The surface this nanobody covers on its target, an allophanate hydrolase-related protein from Pseudomonadota, combines a helical stretch with neighbouring strands and loops. All structures and outcomes here come from computation, not from experiment.

Target sequence (possibly a single domain): MVGAHLSDMPLNGQLTERGAVLPGSTLTSAACHLYALPGTVPPKPGLLRTGEGTPIAVELWEMPVAHYGSFVALIPPPLGIGTLELVNGRHVQGFLCEAWATQGAADITSLGGWRAFMRLRNQQNANT

Starting nanobody: EVQLVESGGGLVQAGGSLRLSCVASGIDLSSDMGAWYRQPPGNERDWVATIADDITAYADSVKGRFTVSRDNAKNTLYLQMNSLEPEDTATYYCWDLENAIWGQGTLVTVSS

Predicted complex (target, then binder):
């Protein structure tokens, strides 16, 4: 299975223990919005395929099909597996959020990735 | 401190060209995701172009006319803008994702 997740997600152990390899980083097509989902500290990232937006930074992974089910079972609501289009037109599996979860969430699409959001959040905390 | 400084904006006739520069200090751009955005007068900031390693992407409105590039030796991000149209009038900003920092912007005005 080939998939993608947002950069700086703390998934490396879960991927590695299932025999995943991490071929590198890339971008989604400019057809996604990114949200900071409320309800936890820190907030969760929510990626939604909207048909317009900016490229979002993601990391690729390759996992044996035999281990994929147990990986998917770890995904909490409102996240799930859906289809992402990459900037080169390739389709991969990735973490998408359910549309209802974006109600009232901060739209952070213009930052281009989760890493930038977390840096800004950490800078604000350091200044308070 | 970390800083991005845009330059190269100005007044240009429709059909003309400009090259914008974004010089970084305090950080190294060489492996970062860099982007150009623009803010037309009275409007929100819109995505223009992105460069990550060897990957480039462009908004449909500028595809084929604009080229984003990076010179790692000069720690500088570029936007080559050709075949400029009045609709390209905006303040142009560079963005570095890894450090979450914007430049101050450079104004581009395209007259008809």
């Amino acid at each position: 299975m080939v998939g993608a997740h947002l950069s700086d997600m703390p998934l490396n152990g879960q991927l590695t223990e299932r025999g995943a390899v991490l071929p590198g980083s890339t971008l989604t097509s400019a057809a996604c919005h990114l949200y900071a989902l409320p309800g936890t500290v820190p907030p969760k990232p929510g990626l939604l395929r909207t048909g317009e937006g900016t490229p979002i930074a993601v990391e690729l992974w390759e996992m044996p099909v035999a281990h994929y089910g147990s990986f998917v079972a770890l995904i909490p609501p409102p996240l799930g597996i859906g289809t992402l289009e990459l900037v080169n037109g390739r389709h991969v599996q990735g973490f998408l959020c359910e549309a209802w979860a974006t109600q009232g969430a901060a739209d952070i699409t213009s930052l281009g990735g989760w890493r930038a959001f977390m840096r800004l959040r950490n800078q604000q905390n350091a200044n308070t | 401190e970390v800083q991005l400084v845009e330059s190269g904006g100005g007044l240009v006739q429709a059909g003309g060209s400009l090259r914008l520069s974004c010089v970084a200090s305090g950080i190294d751009l060489s492996s970062d995701m860099g982007a150009w955005y623009r803010q037309p007068p009275g409007n929100e900031r819109d995505w223009v172009a992105t460069i990550a390693d060897d990957i480039t992407a462009y908004a449909d409105s500028v595809k084929g006319r604009f080229t984003v590039s990076r010179d790692n030796a000069k720690n500088t991000l570029y936007l080559q803008m050709n075949s400029l149209e009045p609709e390209d009038t905006a303040t142009y900003y560079c963005w570095d994702l890894e450090n979450a920092i914007w430049g101050q912007g450079t104004l581009v005005t395209v007259s008809s």

Residues are numbered sequentially along each chain, not by an antibody scheme. The binder's CDR3 lies against target residues Leu111 to Leu120, while CDR1 and CDR2 reach the strand bearing Thr26 and Leu27. In the framework, Tyr37 hydrogen-bonds to the backbone of target Ser110, and Trp47 rests on target Ala30, Thr54 and Pro55. Each variant is compared with the template, the best design so far.

## Variant 1: E98D

Binder Glu98, in CDR3, forms a salt bridge with target Arg115, and its backbone hydrogen-bonds to target Arg119. How does E98D fare against the template?

Prediction: It fares better. Asp98 keeps both interactions and also packs against Arg115. The shorter side chain probably holds the same negative charge more snugly against the arginine. E98D enters the template.

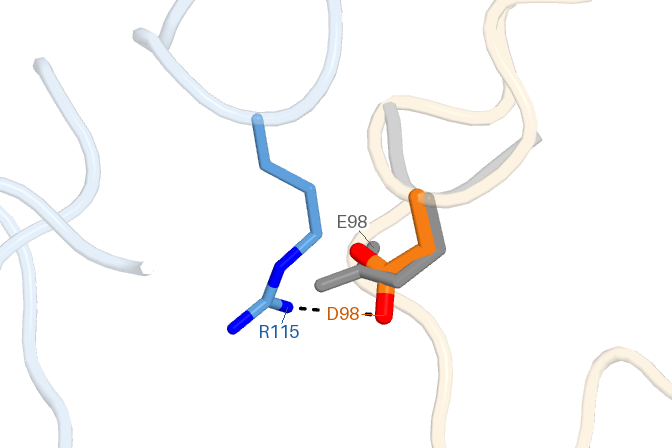
E98D beside target Arg115, with the old side chain gray, the new one orange and the target blue. In every panel, a dashed line is a polar contact in that particular model; the description keeps to bonds found in a majority of the models.

## Variant 2: L97D+D98F

In CDR3, Leu97 touches target Gly112, and Asp98 pairs with target Arg115. Is L97D+D98F likely to harm binding?

Prediction: Yes, likely very harmful. No reliable bound arrangement emerges. The pair charges a hydrophobic position and removes the salt bridge, so this variant alone cannot apportion the blame.

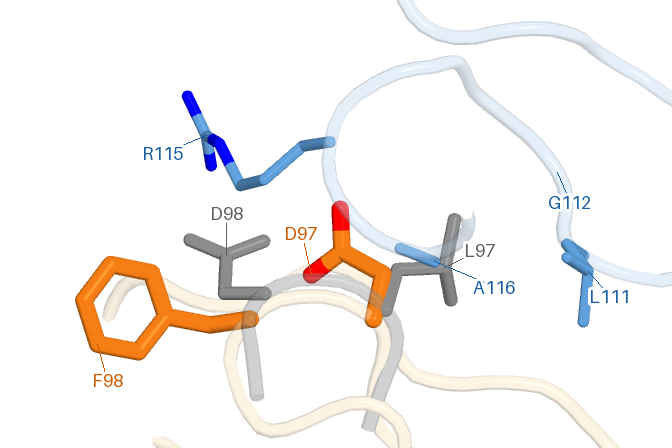
L97D+D98F with target Leu111, Gly112, Arg115 and Ala116.

## Variant 3: D98Q

Binder Asp98 engages target Arg115 through its charge and Arg119 through its backbone. What happens to binding with D98Q?

Prediction: It gets much weaker, and the binder cannot be placed with confidence. Glutamine resembles the original glutamate but is neutral, which suggests that the charge matters.

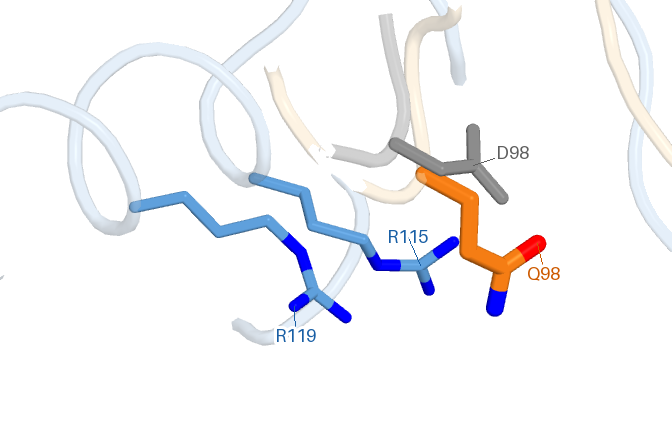
D98Q with target Arg115 and Arg119.

## Variant 4: L97I

Binder Leu97 sits against target Gly112. How does L97I compare with the template?

Prediction: It fares worse. Ile97 still touches Gly112, so the contacts do not explain the loss. Branching closer to the backbone may fit this spot less well.

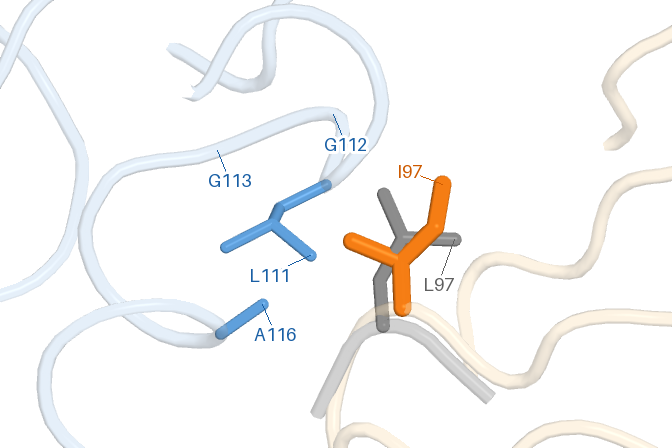
L97I with target Leu111, Gly112, Gly113 and Ala116.

## Variant 5: L97F

The template still has Leu97 on target Gly112. Is L97F likely to be harmful?

Prediction: Yes, severely so. The modelling finds no dependable docking. Glycine lets a partner come close to the target's backbone, and a rigid aromatic ring may be too large for that space.

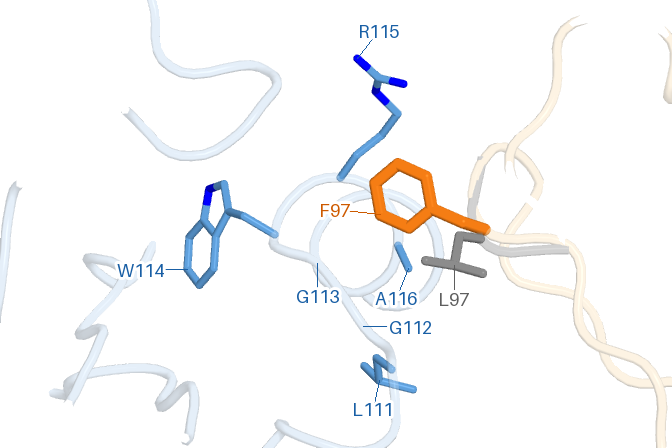
L97F laid onto the template's pose, near target Gly112, Arg115 and Ala116.

## Variant 6: A100W

Ala100, in CDR3, nestles against target Ala116, Arg119 and Leu120. What does A100W do to binding?

Prediction: It weakens it greatly, leaving the complex without a trustworthy structure. Alanine already reaches the helix, so tryptophan probably has nowhere to go.

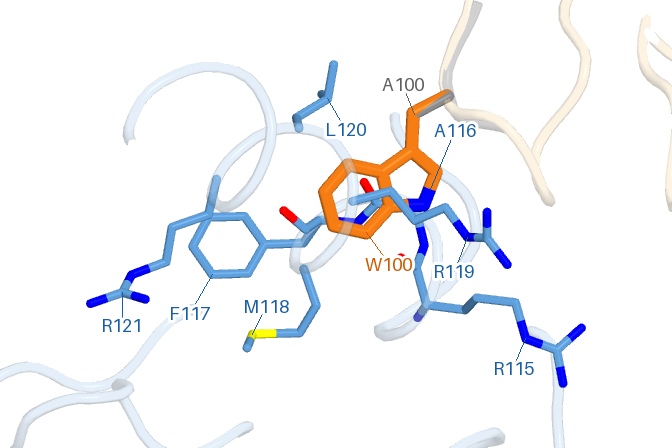
A100W laid onto the template's pose, near target Ala116, Arg119 and Leu120.

## Variant 7: D98N

Binder Asp98 both packs against target Arg115 and pairs with its charge. How does D98N fare?

Prediction: It fares worse. Asn98 retains the backbone hydrogen bond to target Arg119 but loses Arg115, and binder Thr50 slips off target Leu27. Asparagine nearly matches aspartate in shape, pointing again to charge.

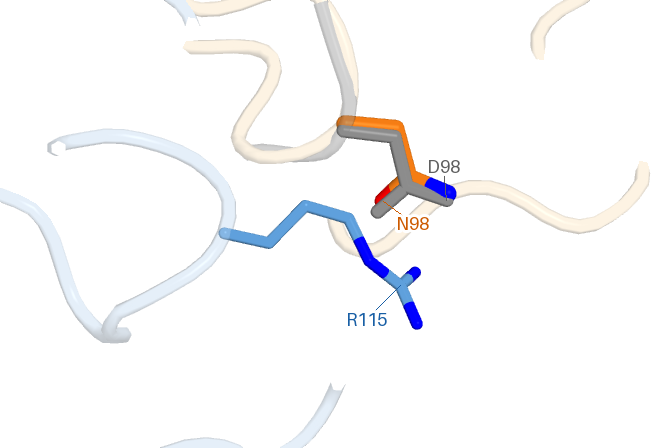
D98N beside target Arg115.

## Variant 8: D98F

Here the salt-bridge partner of target Arg115, binder Asp98, changes by itself. Is D98F likely to harm binding?

Prediction: Yes, likely very harmful. Phe98 lies against Arg115 and binder Leu97 gains target Ala116, but the salt bridge and the hydrogen bond to target Arg119 disappear. Packing seems a poor substitute for them. This substitution could account for the outcome of variant 2 on its own.

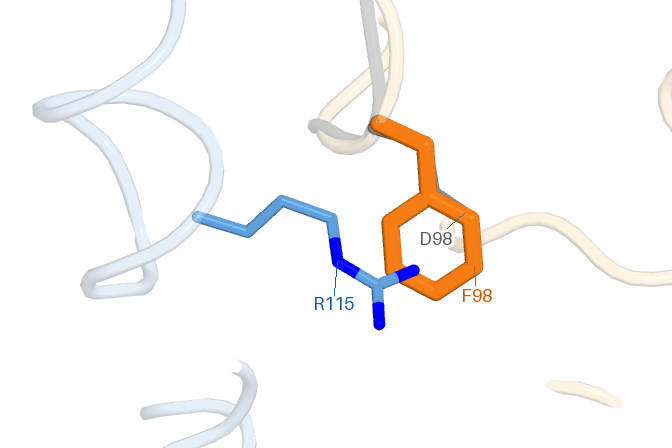
D98F beside target Arg115.

## Variant 9: T50N

Thr50, in CDR2, leans on target Leu27. What happens to binding with T50N?

Prediction: It is roughly unchanged. Asn50 makes the same contact, so either modest polar side chain appears to fit. The template keeps threonine.

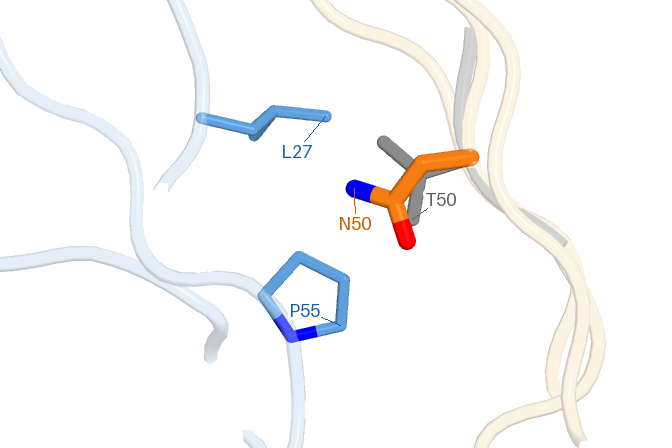
T50N with target Leu27 and Pro55.

## Variant 10: L97P

Binder Leu97 contacts target Gly112. How does L97P measure up to the template?

Prediction: It fares worse. Pro97 only grazes target Leu111 and Ala116, and binder Ala100 loses Ala116. Proline's short reach and constrained backbone may shift CDR3. Together with isoleucine and phenylalanine, this suggests that shape matters here as well as hydrophobicity.

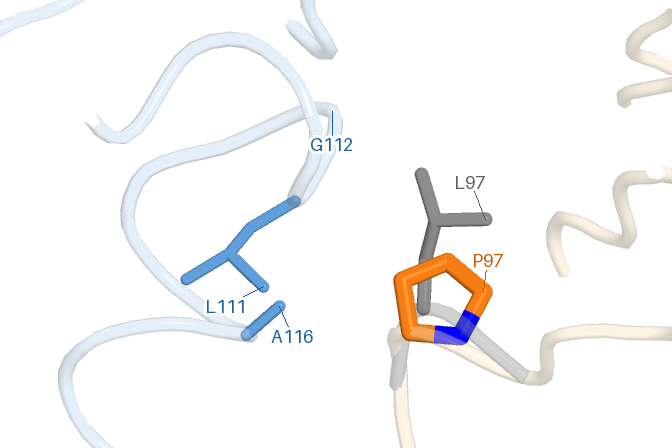
L97P with target Leu111, Gly112 and Ala116.

## Variant 11: N99L

The backbone of Asn99, in CDR3, hydrogen-bonds to target Gln123. Is N99L likely to be harmful?

Prediction: No, likely neutral. Leu99 merely brushes target Arg119 and Gln123, suggesting that this side chain contributes little. Asparagine stays.

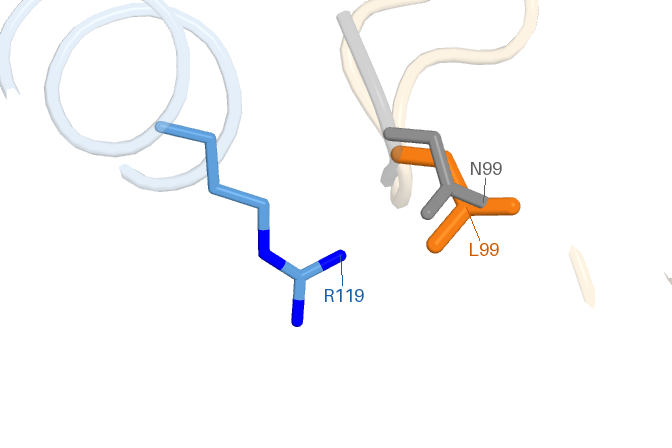
N99L beside target Arg119.

## Variant 12: A52L

Ala52, in CDR2, makes no consistent contact with the target. What happens to binding with A52L?

Prediction: It improves. Leu52 spans target Ser25, Thr26 and Leu27. Elsewhere, binder Met33, Ile55 and Leu97 gain contacts with target Gly112, Leu27 and Arg115, respectively. The longer hydrophobic side chain probably fills a gap over the strand and helps seat the binder. A52L joins E98D in the template.

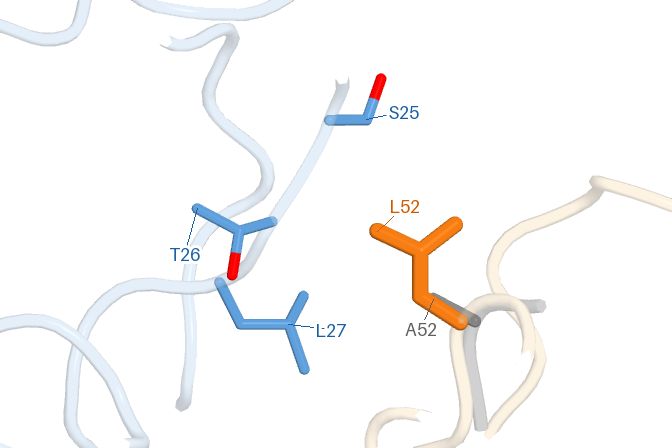
A52L with target Ser25, Thr26 and Leu27.

## Variant 13: T50L

Binder Thr50 touches target Leu27, as Leu52 now does. How does T50L fare against the updated template?

Prediction: It fares worse. Leu50 reaches target Leu27 and Pro55, and binder Trp47 gains a hydrogen bond to the backbone of target Gly53. However, binder Leu52 and Ile55 lose Leu27, and Leu97 loses target Arg115. Extra bulk here seems to displace useful neighbours.

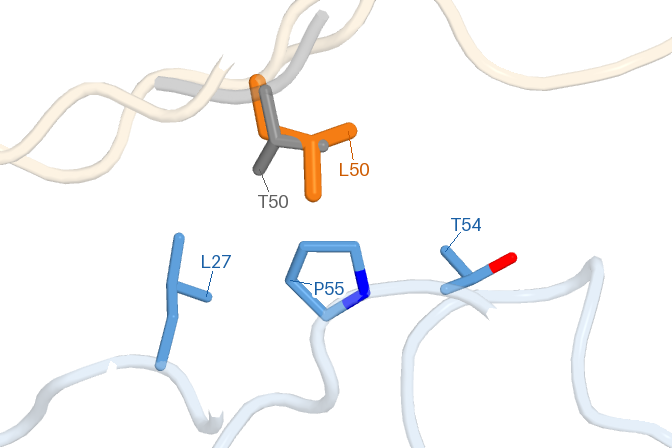
T50L with target Leu27, Thr54 and Pro55.

## Variant 14: W95I

Trp95, in CDR3, packs against target Leu111 and Ala116 and hydrogen-bonds to the Leu111 backbone. Is W95I likely to harm binding?

Prediction: Yes, likely harmful. Ile95 has no lasting hold on the target. Binder Leu97 trades target Gly112 and Arg115 for Leu111, and binder Leu52 loses target Ser25. A new contact between binder Ala57 and target Pro55 does not compensate. Isoleucine lacks tryptophan's broad ring and NH donor, and both may matter.

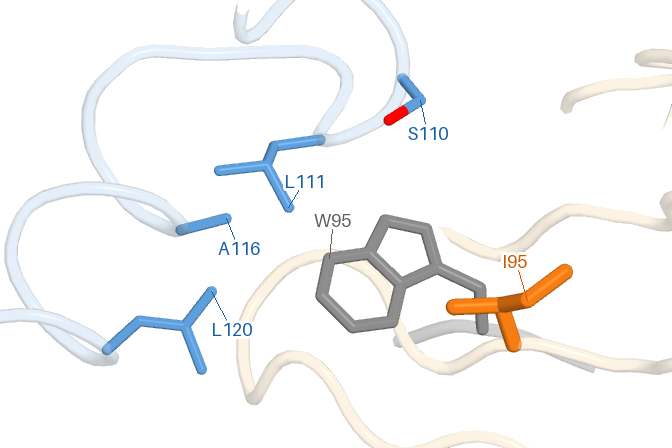
W95I with target Ser110, Leu111, Ala116 and Leu120.

## Variant 15: M33R

Met33, in CDR1, lies against target Leu27, Ala57 and Gly112. What does M33R do to binding?

Prediction: It gets weaker. Arg33 keeps target Ala57 and hydrogen-bonds to target Ser7, but brings positive charge close to target Arg115. Binder Leu52 and Ile55 lose target Leu27, and Leu97 loses Arg115. Repulsion and disrupted packing probably outweigh the new bond.

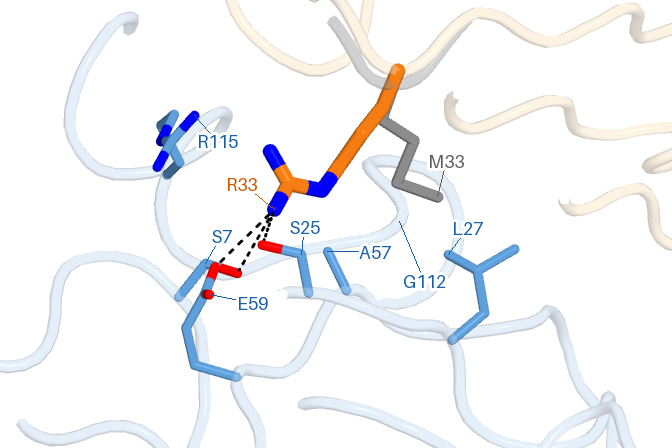
M33R with target Ser7, Leu27, Ala57, Gly112 and Arg115.

## Variant 16: W95A

Binder Trp95 meets target Leu111 and Ala116, with a hydrogen bond to the former's backbone. How does W95A fare?

Prediction: It fares worse. Ala95 makes no sustained contact, and binder Leu97 and Leu52 change partners or lose contact just as they do with isoleucine. The repeated pattern suggests that tryptophan also helps position the surrounding interface.

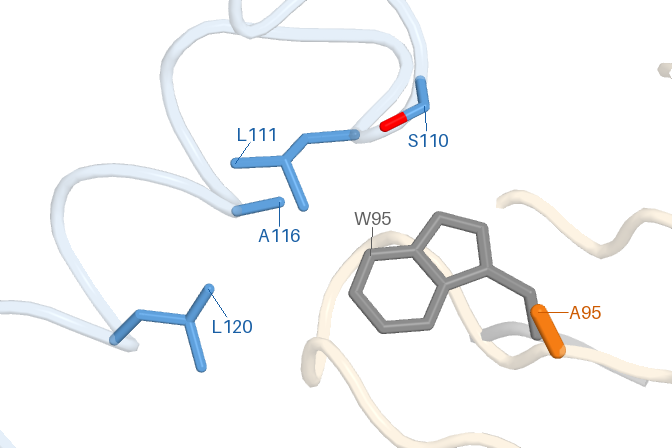
W95A with target Ser110, Leu111, Ala116 and Leu120.

## Variant 17: N99S

In the current template, binder Asn99 only skims target Arg119 and Gln123. Is N99S likely to be harmful?

Prediction: No, likely neutral. Ser99 makes the same faint contacts. With leucine also tolerated, this position appears to lie at the interface's edge. The template is unchanged.

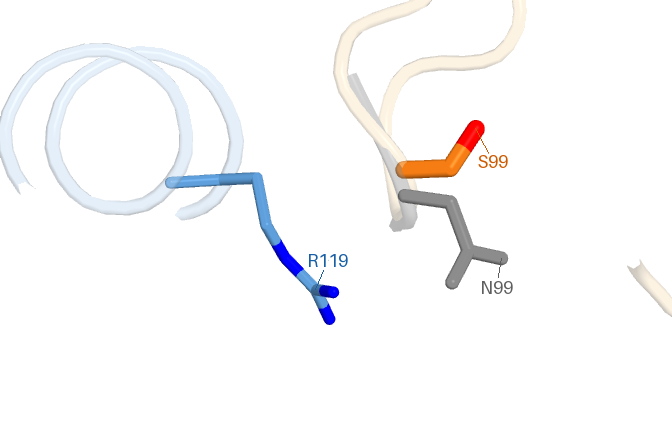
N99S beside target Arg119.

## Variant 18: M33Y+I55E

Binder Met33 touches target Leu27, Ala57 and Gly112, while Ile55, in CDR2, touches target Thr26 and Leu27. What happens to binding with M33Y+I55E?

Prediction: It improves. Tyr33 keeps Leu27 and Gly112 and hydrogen-bonds to the backbone of target Pro55. Glu55 hydrogen-bonds to Thr26 and packs against target Val87. Both add a polar bond while still providing packing, which may explain the gain, but neither is tested alone. Both are carried forward.

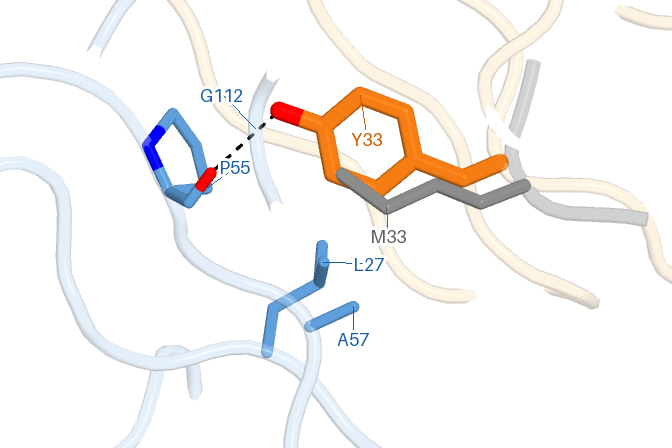
The M33Y substitution with target Leu27, Pro55, Ala57 and Gly112.

## The resulting design

The best design overall is variant 18, carrying M33Y+A52L+I55E+E98D. It is predicted to bind far better than the starting nanobody, and its interface is modelled with confidence.

Final sequence: EVQLVESGGGLVQAGGSLRLSCVASGIDLSSDYGAWYRQPPGNERDWVATILDDETAYADSVKGRFTVSRDNAKNTLYLQMNSLEPEDTATYYCWDLDNAIWGQGTLVTVSS

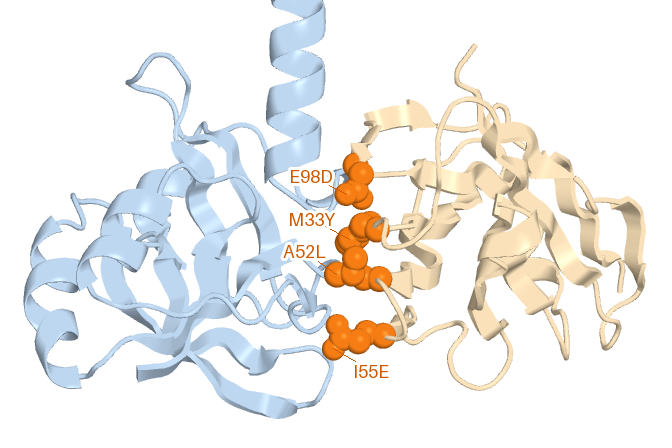
The whole final complex, with the target pale blue, the binder pale orange and the side chains that differ from the start as orange spheres.

## What this target wants

Along the target's helix, the predictions favor a negative charge at binder position 98 to pair with Arg115, with aspartate ahead of glutamate. They favor tryptophan at 95 for packing and a backbone hydrogen bond at target Leu111, leucine at 97 against target Gly112, and alanine over bulky tryptophan at 100. Position 99 tolerates both replacements tried.

Around target Leu27, they favor hydrophobic leucine at binder position 52, a modest polar residue at 50, and the combination of tyrosine at 33 with glutamate at 55, each supplying a hydrogen bond. Framework Tyr37 and Trp47 contact the target in both the starting and final designs, but are never varied.

The predictions argue against neutralizing position 98, shrinking 95, reshaping 97, adding bulk at 50 or 100, and placing a positive charge at 33 near target Arg115. Added size looks most useful where a residue falls short of the target, and risky where its neighbours already fill the space.